The target is the FlgN protein from Synergistota.

Target sequence: MLDDFRENLSSLASTELALYNELALLVQKEGECVRSGDLDCLLSILVEKQDVISRQELVQEGWNTICTGLGLSEGRDGPVFWEKVASLLGPDGTDDLKASLAVIRDVAGSVLEEEQEVQTLLEEHVADLRKEMLRLNRGKKAVHGYYKSGGSF

Starting binder sequence: NDAREFLFFRRDYLREENPEIDAAEAAAEEAGDPDKVAELRLERLDVKVEVYEEVRRFLNFRRSSRLRL

In silico complex, binder last:
């Protein structure tokens, strides 16, 4: 029972880290697709991200189940979580899990930062497309005449 | 799931690879109708902008509401 608990914690942490590493690579490729204007590439990357996010949600359900079994409402990084895990595994038995969760938090933070950069690139790309549309519209109106009605541009 | 299906439906429907629009643009060029060519190009740009805006909304939604880090 205790070996199963330790192995379950290790498996969840390992799986979560692998999923965040997959997300990090996909966000990097997403930025490349936006910079190149490759919509097919971008949509393909978003499908892959959705699959990884769905698997991440299953990992979070695993953590929720563990936290519920420990009687916790605060989640896995609070002081009560560590107190209860230490009571089951021993005070020295938590070091590997703490290190793993710290790495997961760092990678997840980096993913969020890269997502923000991609969002900025998307905004710039859309702005460029709208400027091109404006240029085409002005060219079309110049061919058809100067004014259609008073007060309109 | 619904946002993903919307993006693929929008791509397929809104003619990134739609031979009917390609044929209409080619016919307008052959007919020497530059206003129609510009109109069709504007329509493609408008669709493309709308798709990128939906992608942007999708990314904002996923970042702010579903991942707690």
């Amino acid at each position: 029972m205790l070996d199963d608990f330790r192995e379950n914690l290790s498996s969840l942490a390992s799986t979560e880290l692998a999923l965040y590493n997959e997300l990090a690579l996909l966000v990097q490729k997403e930025g490349e697709c936006v910079r190149s204007g490759d919509l097919d590439c971008l949509l393909s990357i978003l499908v892959e991200k959705q699959d990884v996010i769905s698997r991440q949600e299953l990992v979070q359900e695993g953590w929720n189940t563990i936290c519920t079994g420990l009687g916790l409402s605060e989640g896995r990084d609070g002081p009560v979580f560590w107190e209860k895990v230490a009571s089951l595994l021993g005070p020295d038995g938590t070091d590997d899990l703490k290190a793993s969760l710290a790495v997961i938090r760092d990678v997840a933070g980096s993913v969020l930062e890269e997502e923000q950069e991609v969002q900025t690139l998307l905004e710039e790309h859309v702005a460029d497309l709208r400027k091109e549309m404006l240029r085409l519209n002005r060219g079309k109106k110049a061919v058809h005449g100067y004014y259609k009605s008073g007060g309109s541009f | 799931n619904d946002a993903r299906e919307f993006l693929f439906f929008r791509r397929d429907y809104l003619r990134e690879e739609n031979p009917e629009i390609d044929a209409a643009e080619a016919a307008a060029e052959e007919a020497g109708d530059p206003d129609k060519v510009a109109e069709l190009r504007l329509e493609r740009l408008d669709v493309k902008v709308e798709v990128y805006e939906e992608v942007r909304r999708f990314l904002n939604f996923r970042r702010s509401s579903r991942l707690r880090l």

Every structure and every effect on binding described here comes from computation rather than experiment.

Q: Lys48Glu in the binder: keep or toss?

A: Keep; predicted binding improves, and this candidate becomes the working design. Both side chains, on the binder's second helix, rest against target Leu129. Contacts shift a little elsewhere, but none clearly explains why reversing the charge helps.

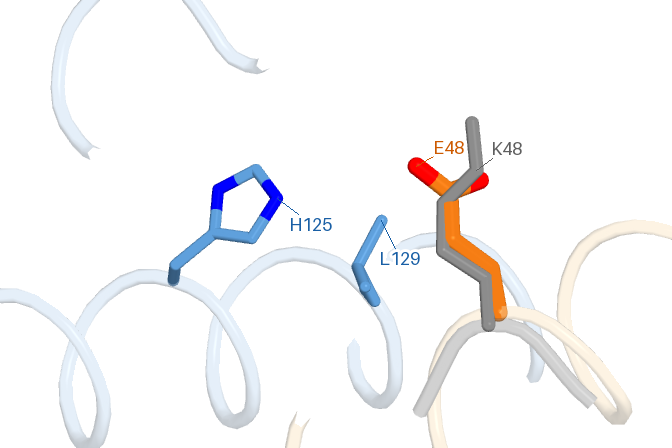
Lys48Glu, with the old side chain in gray, the new one in orange, and target His125 and Leu129 in blue. In every panel, a dashed line is a polar contact in that particular model; only those that persist from model to model count as bonds in the text.

Q: Is the Arg63Met candidate predicted to bind less well than the working design?

A: No, better, so Met63 is carried forward. Late in the second helix, arginine only grazes target Glu115 and Gln116, whereas methionine settles against Leu112 and Glu115. A flexible nonpolar chain probably suits that leucine better. Binder Arg4 also gains a salt bridge to target Asp51.

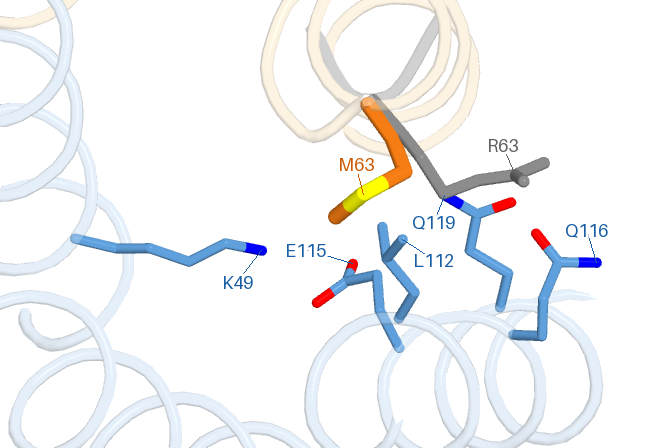
Arg63Met beside target Leu112, Glu115 and Gln116.

Q: For binding, is Ala38Ile an improvement or a regression?

A: Neither; it is predicted to perform on par, and Ala38 stays. The larger side chain reaches from the second helix to target Leu136 and Lys140, where alanine only brushes Leu136, but the added contact brings no evident benefit.

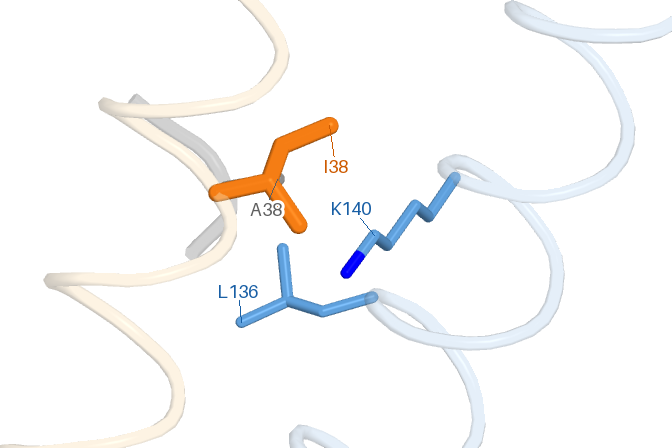
Ala38Ile near target Leu136 and Lys140.

Q: Leu14Ala: keep or toss?

A: Toss; modelled binding worsens sharply. Leu14, on the first helix, lies against target Leu39, while alanine makes no lasting contact with the target. Losing this hydrophobic pairing is the likely cause, and binder Ala3 and Leu7 give up contacts too.

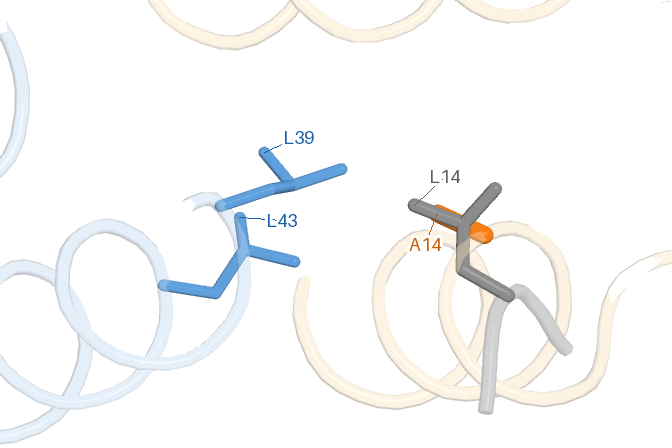
Leu14Ala with target Leu39 and Leu43.

Q: Does Leu59Asn bind less well than the working design?

A: No, about as well in the prediction, so Leu59 remains. This second-helix leucine sits loosely among mostly polar target residues. Asparagine hydrogen-bonds to target Glu30, Lys49 and Glu115, but those bonds may only repay the cost of shedding water.

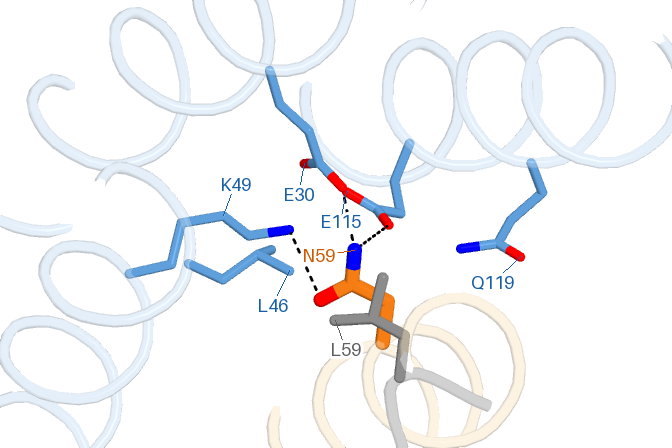
Leu59Asn among target Glu30, Lys49 and Glu115.

Q: Is Leu45Gln an improvement or a regression?

A: A large predicted regression, and it is dropped. Either side chain reaches from the second helix to target Glu132 and Met133, so the contacts alone do not explain it. A polar amide is plausibly a poorer partner for the nonpolar methionine.

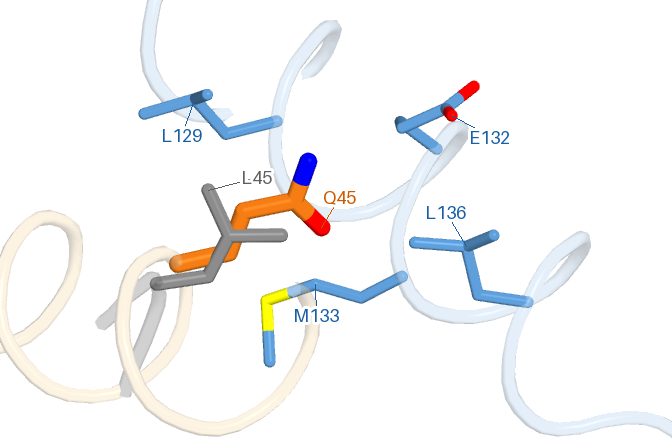
Leu45Gln facing target Glu132 and Met133.

Q: Arg10Leu/Arg62Asp: keep or toss?

A: Keep both; computed binding improves. On the first helix, Leu10 nestles against target Leu43, which arginine hardly reached. On the second, Asp62 preserves a hydrogen bond to target Gln50. Binder Arg66 gains a bond to that glutamine too, and binder Met63 trades target Leu112 for Lys49 and Ile53. Neither mutation can be credited alone.

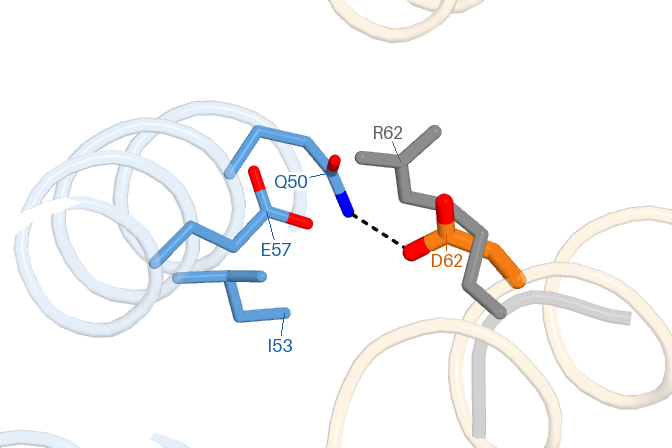
Arg62Asp with target Gln50, Ile53 and Glu57.

Q: Does Leu14Tyr/Asp35Glu/Tyr52Phe bind less well than the working design?

A: Yes, it is predicted to bind less well, and all three are discarded. Tyr14 still meets target Leu39 and adds Asp40, while Glu35 hydrogen-bonds to target His144. In the middle of the second helix, Phe52 stays among target Leu39, Leu42, Leu122 and Leu129 but, lacking a hydroxyl, loses the hydrogen bond to His125. That loss or the extra bulk at binder position 14 could be responsible.

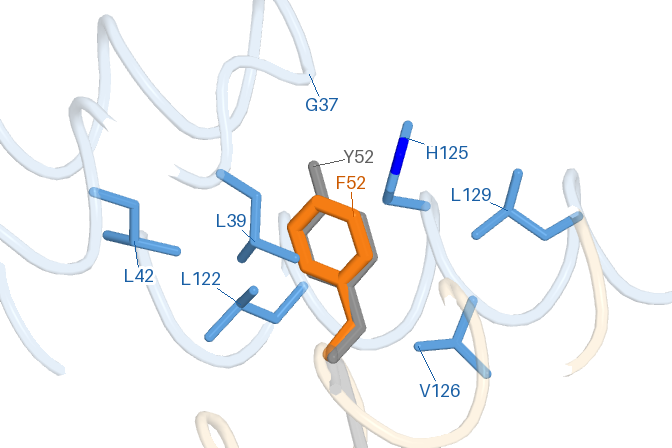
Tyr52Phe amid target Leu39, Leu42, Leu122, His125 and Leu129.

Q: Is Arg56Tyr/Phe58Tyr an improvement or a regression?

A: A steep regression in modelled binding, so neither second-helix mutation is kept. Tyr56 replaces arginine's salt bridge to target Glu123 with a hydrogen bond and loses touch with target Leu122. Tyr58 stays against target Gln50 and adds a hydrogen bond to it. The lost charge pair is a reasonable suspect, though the two mutations are not tested apart.

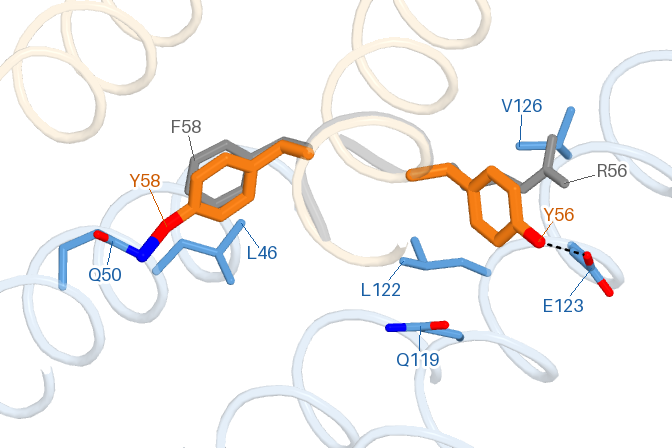
Arg56Tyr/Phe58Tyr with target Gln50, Leu122 and Glu123.

Q: Leu14Gly: keep or toss?

A: Toss; predicted binding worsens. Like alanine, glycine abandons the contact with target Leu39, which again suggests that this position needs a sizeable nonpolar side chain. Glycine also tends to destabilize helices.

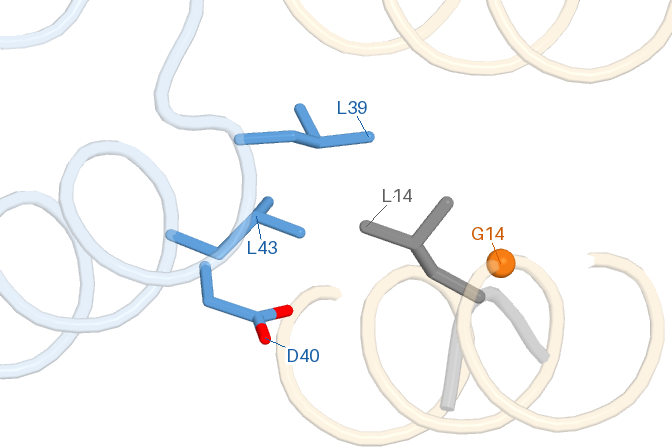
Leu14Gly near target Leu39, Asp40 and Leu43.

Q: Does Ala38Ile, made in the present working design, weaken binding?

A: No, computed binding is again about the same, and alanine is retained. Isoleucine reaches target Lys140 where alanine has no consistent partner, but binder Asp46 and Met63 lose contacts. Extra bulk here seems to offer little.

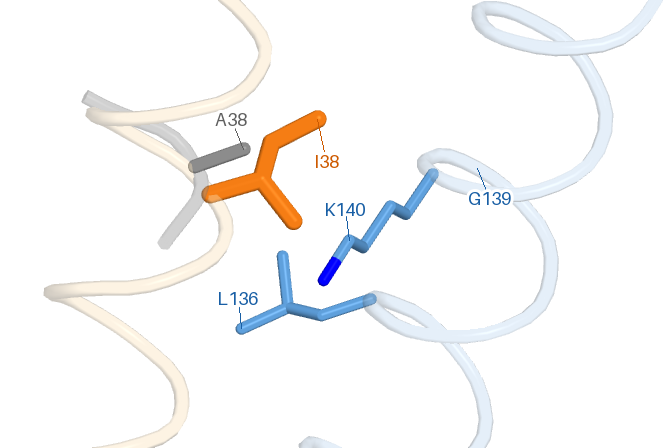
Ala38Ile beside target Leu136, Gly139 and Lys140.

Q: Is Leu59Arg/Arg66Asp an improvement or a regression?

A: Neither; the prediction is level, and the working design stands. Arg59 forms salt bridges with target Glu30 and Glu115, though it approaches the like-charged target Lys49. Near the end of the second helix, Asp66 gives up arginine's salt bridge to target Glu57 and its hydrogen bonds to target Gln50 and Ser54. Gains and losses may cancel.

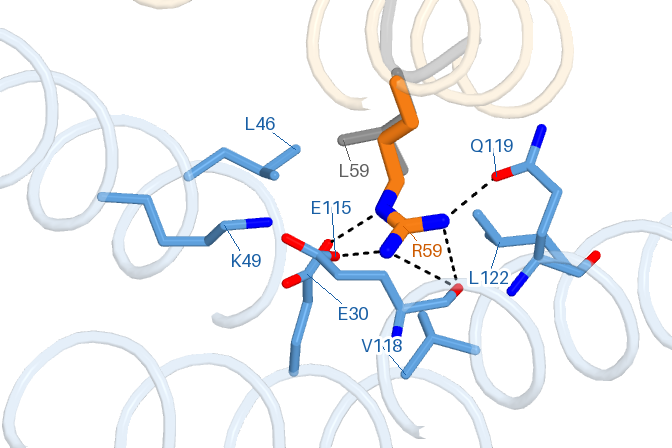
Leu59Arg among target Glu30, Lys49, Glu115 and Gln119.

Q: Asp35Glu alone: keep or toss?

A: Either; predicted binding is essentially unaffected, so Asp35 stays. Both acids, early in the second helix, only skim target Val143 and His144. This points to Leu14Tyr, Tyr52Phe or both as the source of the earlier triple mutant's setback.

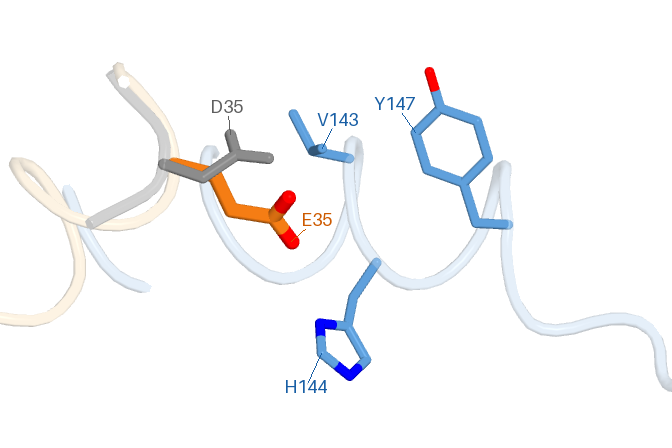
Asp35Glu near target Val143 and His144.

Q: Does Leu10Thr/Arg15Gln/Val55Ile bind less well than the working design?

A: No, it is predicted to bind better, and all three are carried forward. Thr10 maintains the contact with target Leu43, while Gln15, also on the first helix, loses a salt bridge to target Asp40. On the second helix, Ile55 touches target Leu42 as well as Leu46, which valine already reached. Fuller packing against these leucines may help, but this candidate does not isolate it. Elsewhere, binder Asn60 gains a hydrogen bond to target Gln119, and binder Met63 returns to target Leu112.

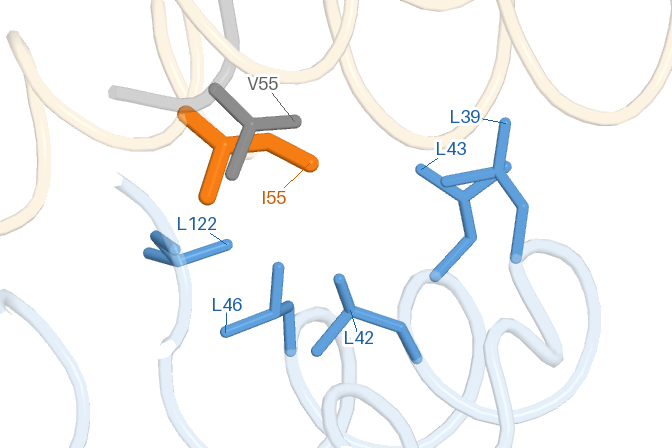
Val55Ile against target Leu42 and Leu46.

Q: Is Gln15Arg an improvement or a regression?

A: A predicted improvement, so arginine returns to the working design. It restores the salt bridge to target Asp40, which glutamine scarcely contacts, and that charge pairing probably explains the gain. The previous candidate therefore seems to have advanced despite Arg15Gln, a reminder that a favorable combination can hide an unfavorable mutation.

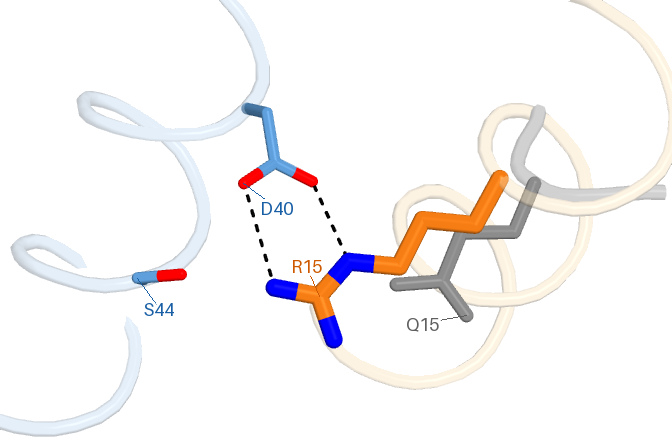
Gln15Arg with target Asp40 and Ser44.

Q: Leu69Gln: keep or toss?

A: Toss; computed binding falls greatly. Leu69, in the loop that ends the binder, leans on target Leu112. Glutamine leaves that spot and makes only glancing contact with target Tyr20, Gln60 and Arg76, while binder Arg4, Glu48 and Asp62 also lose contacts. The leucine likely serves as a hydrophobic anchor for the tail.

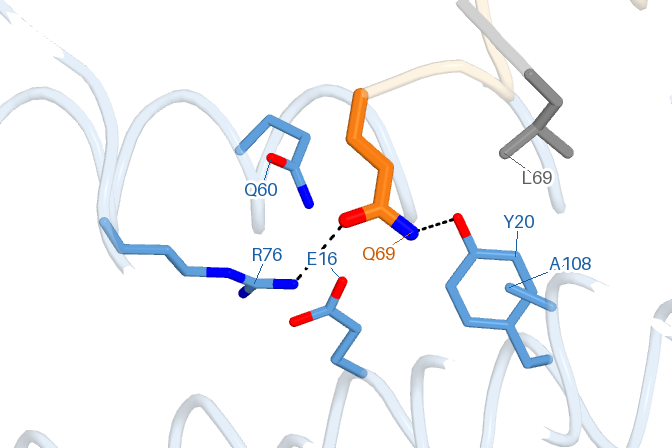
Leu69Gln, with the old binder laid onto the new pose, near target Tyr20, Gln60 and Arg76.

The best design overall carries Arg10Thr/Lys48Glu/Val55Ile/Arg62Asp/Arg63Met. It is predicted to bind far better than the starting binder, and its interface is modelled with confidence.

Final binder sequence: NDAREFLFFTRDYLREENPEIDAAEAAAEEAGDPDKVAELRLERLDVEVEVYEEIRRFLNFDMSSRLRL

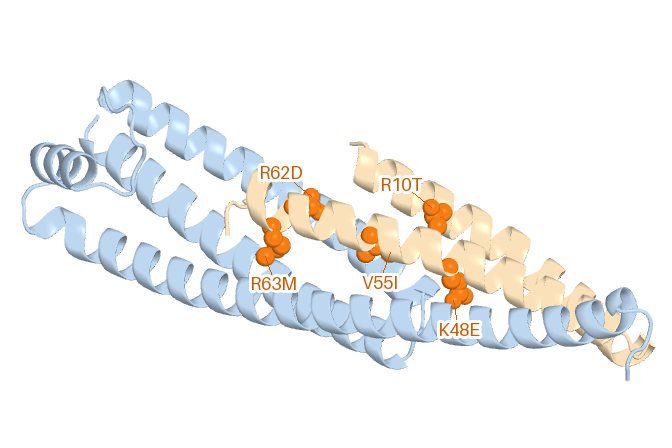
The whole final complex, with the target in pale blue, the binder in pale orange, and side chains that differ from the start as orange spheres.

Against this target, the predictions favor nonpolar contacts along both binder helices and out to the tail. The clearest cases are binder Leu14 on target Leu39, Leu45 on target Met133, and Leu69 on target Leu112. Methionine is preferred to arginine at binder position 63. Binder Tyr52 and Ile55 sit among the target's leucines, although both positions are tested only alongside other mutations.

The predictions also favor positive charges facing the target's acids: binder Arg15 with target Asp40 and, less certainly, binder Arg56 with target Glu123. They argue against shrinking binder Leu14 or replacing Leu45 or Leu69 with a polar residue such as glutamine. More bulk at binder position 38, a longer acid at 35 and new hydrogen bonds at 59 all leave expected binding about where it was.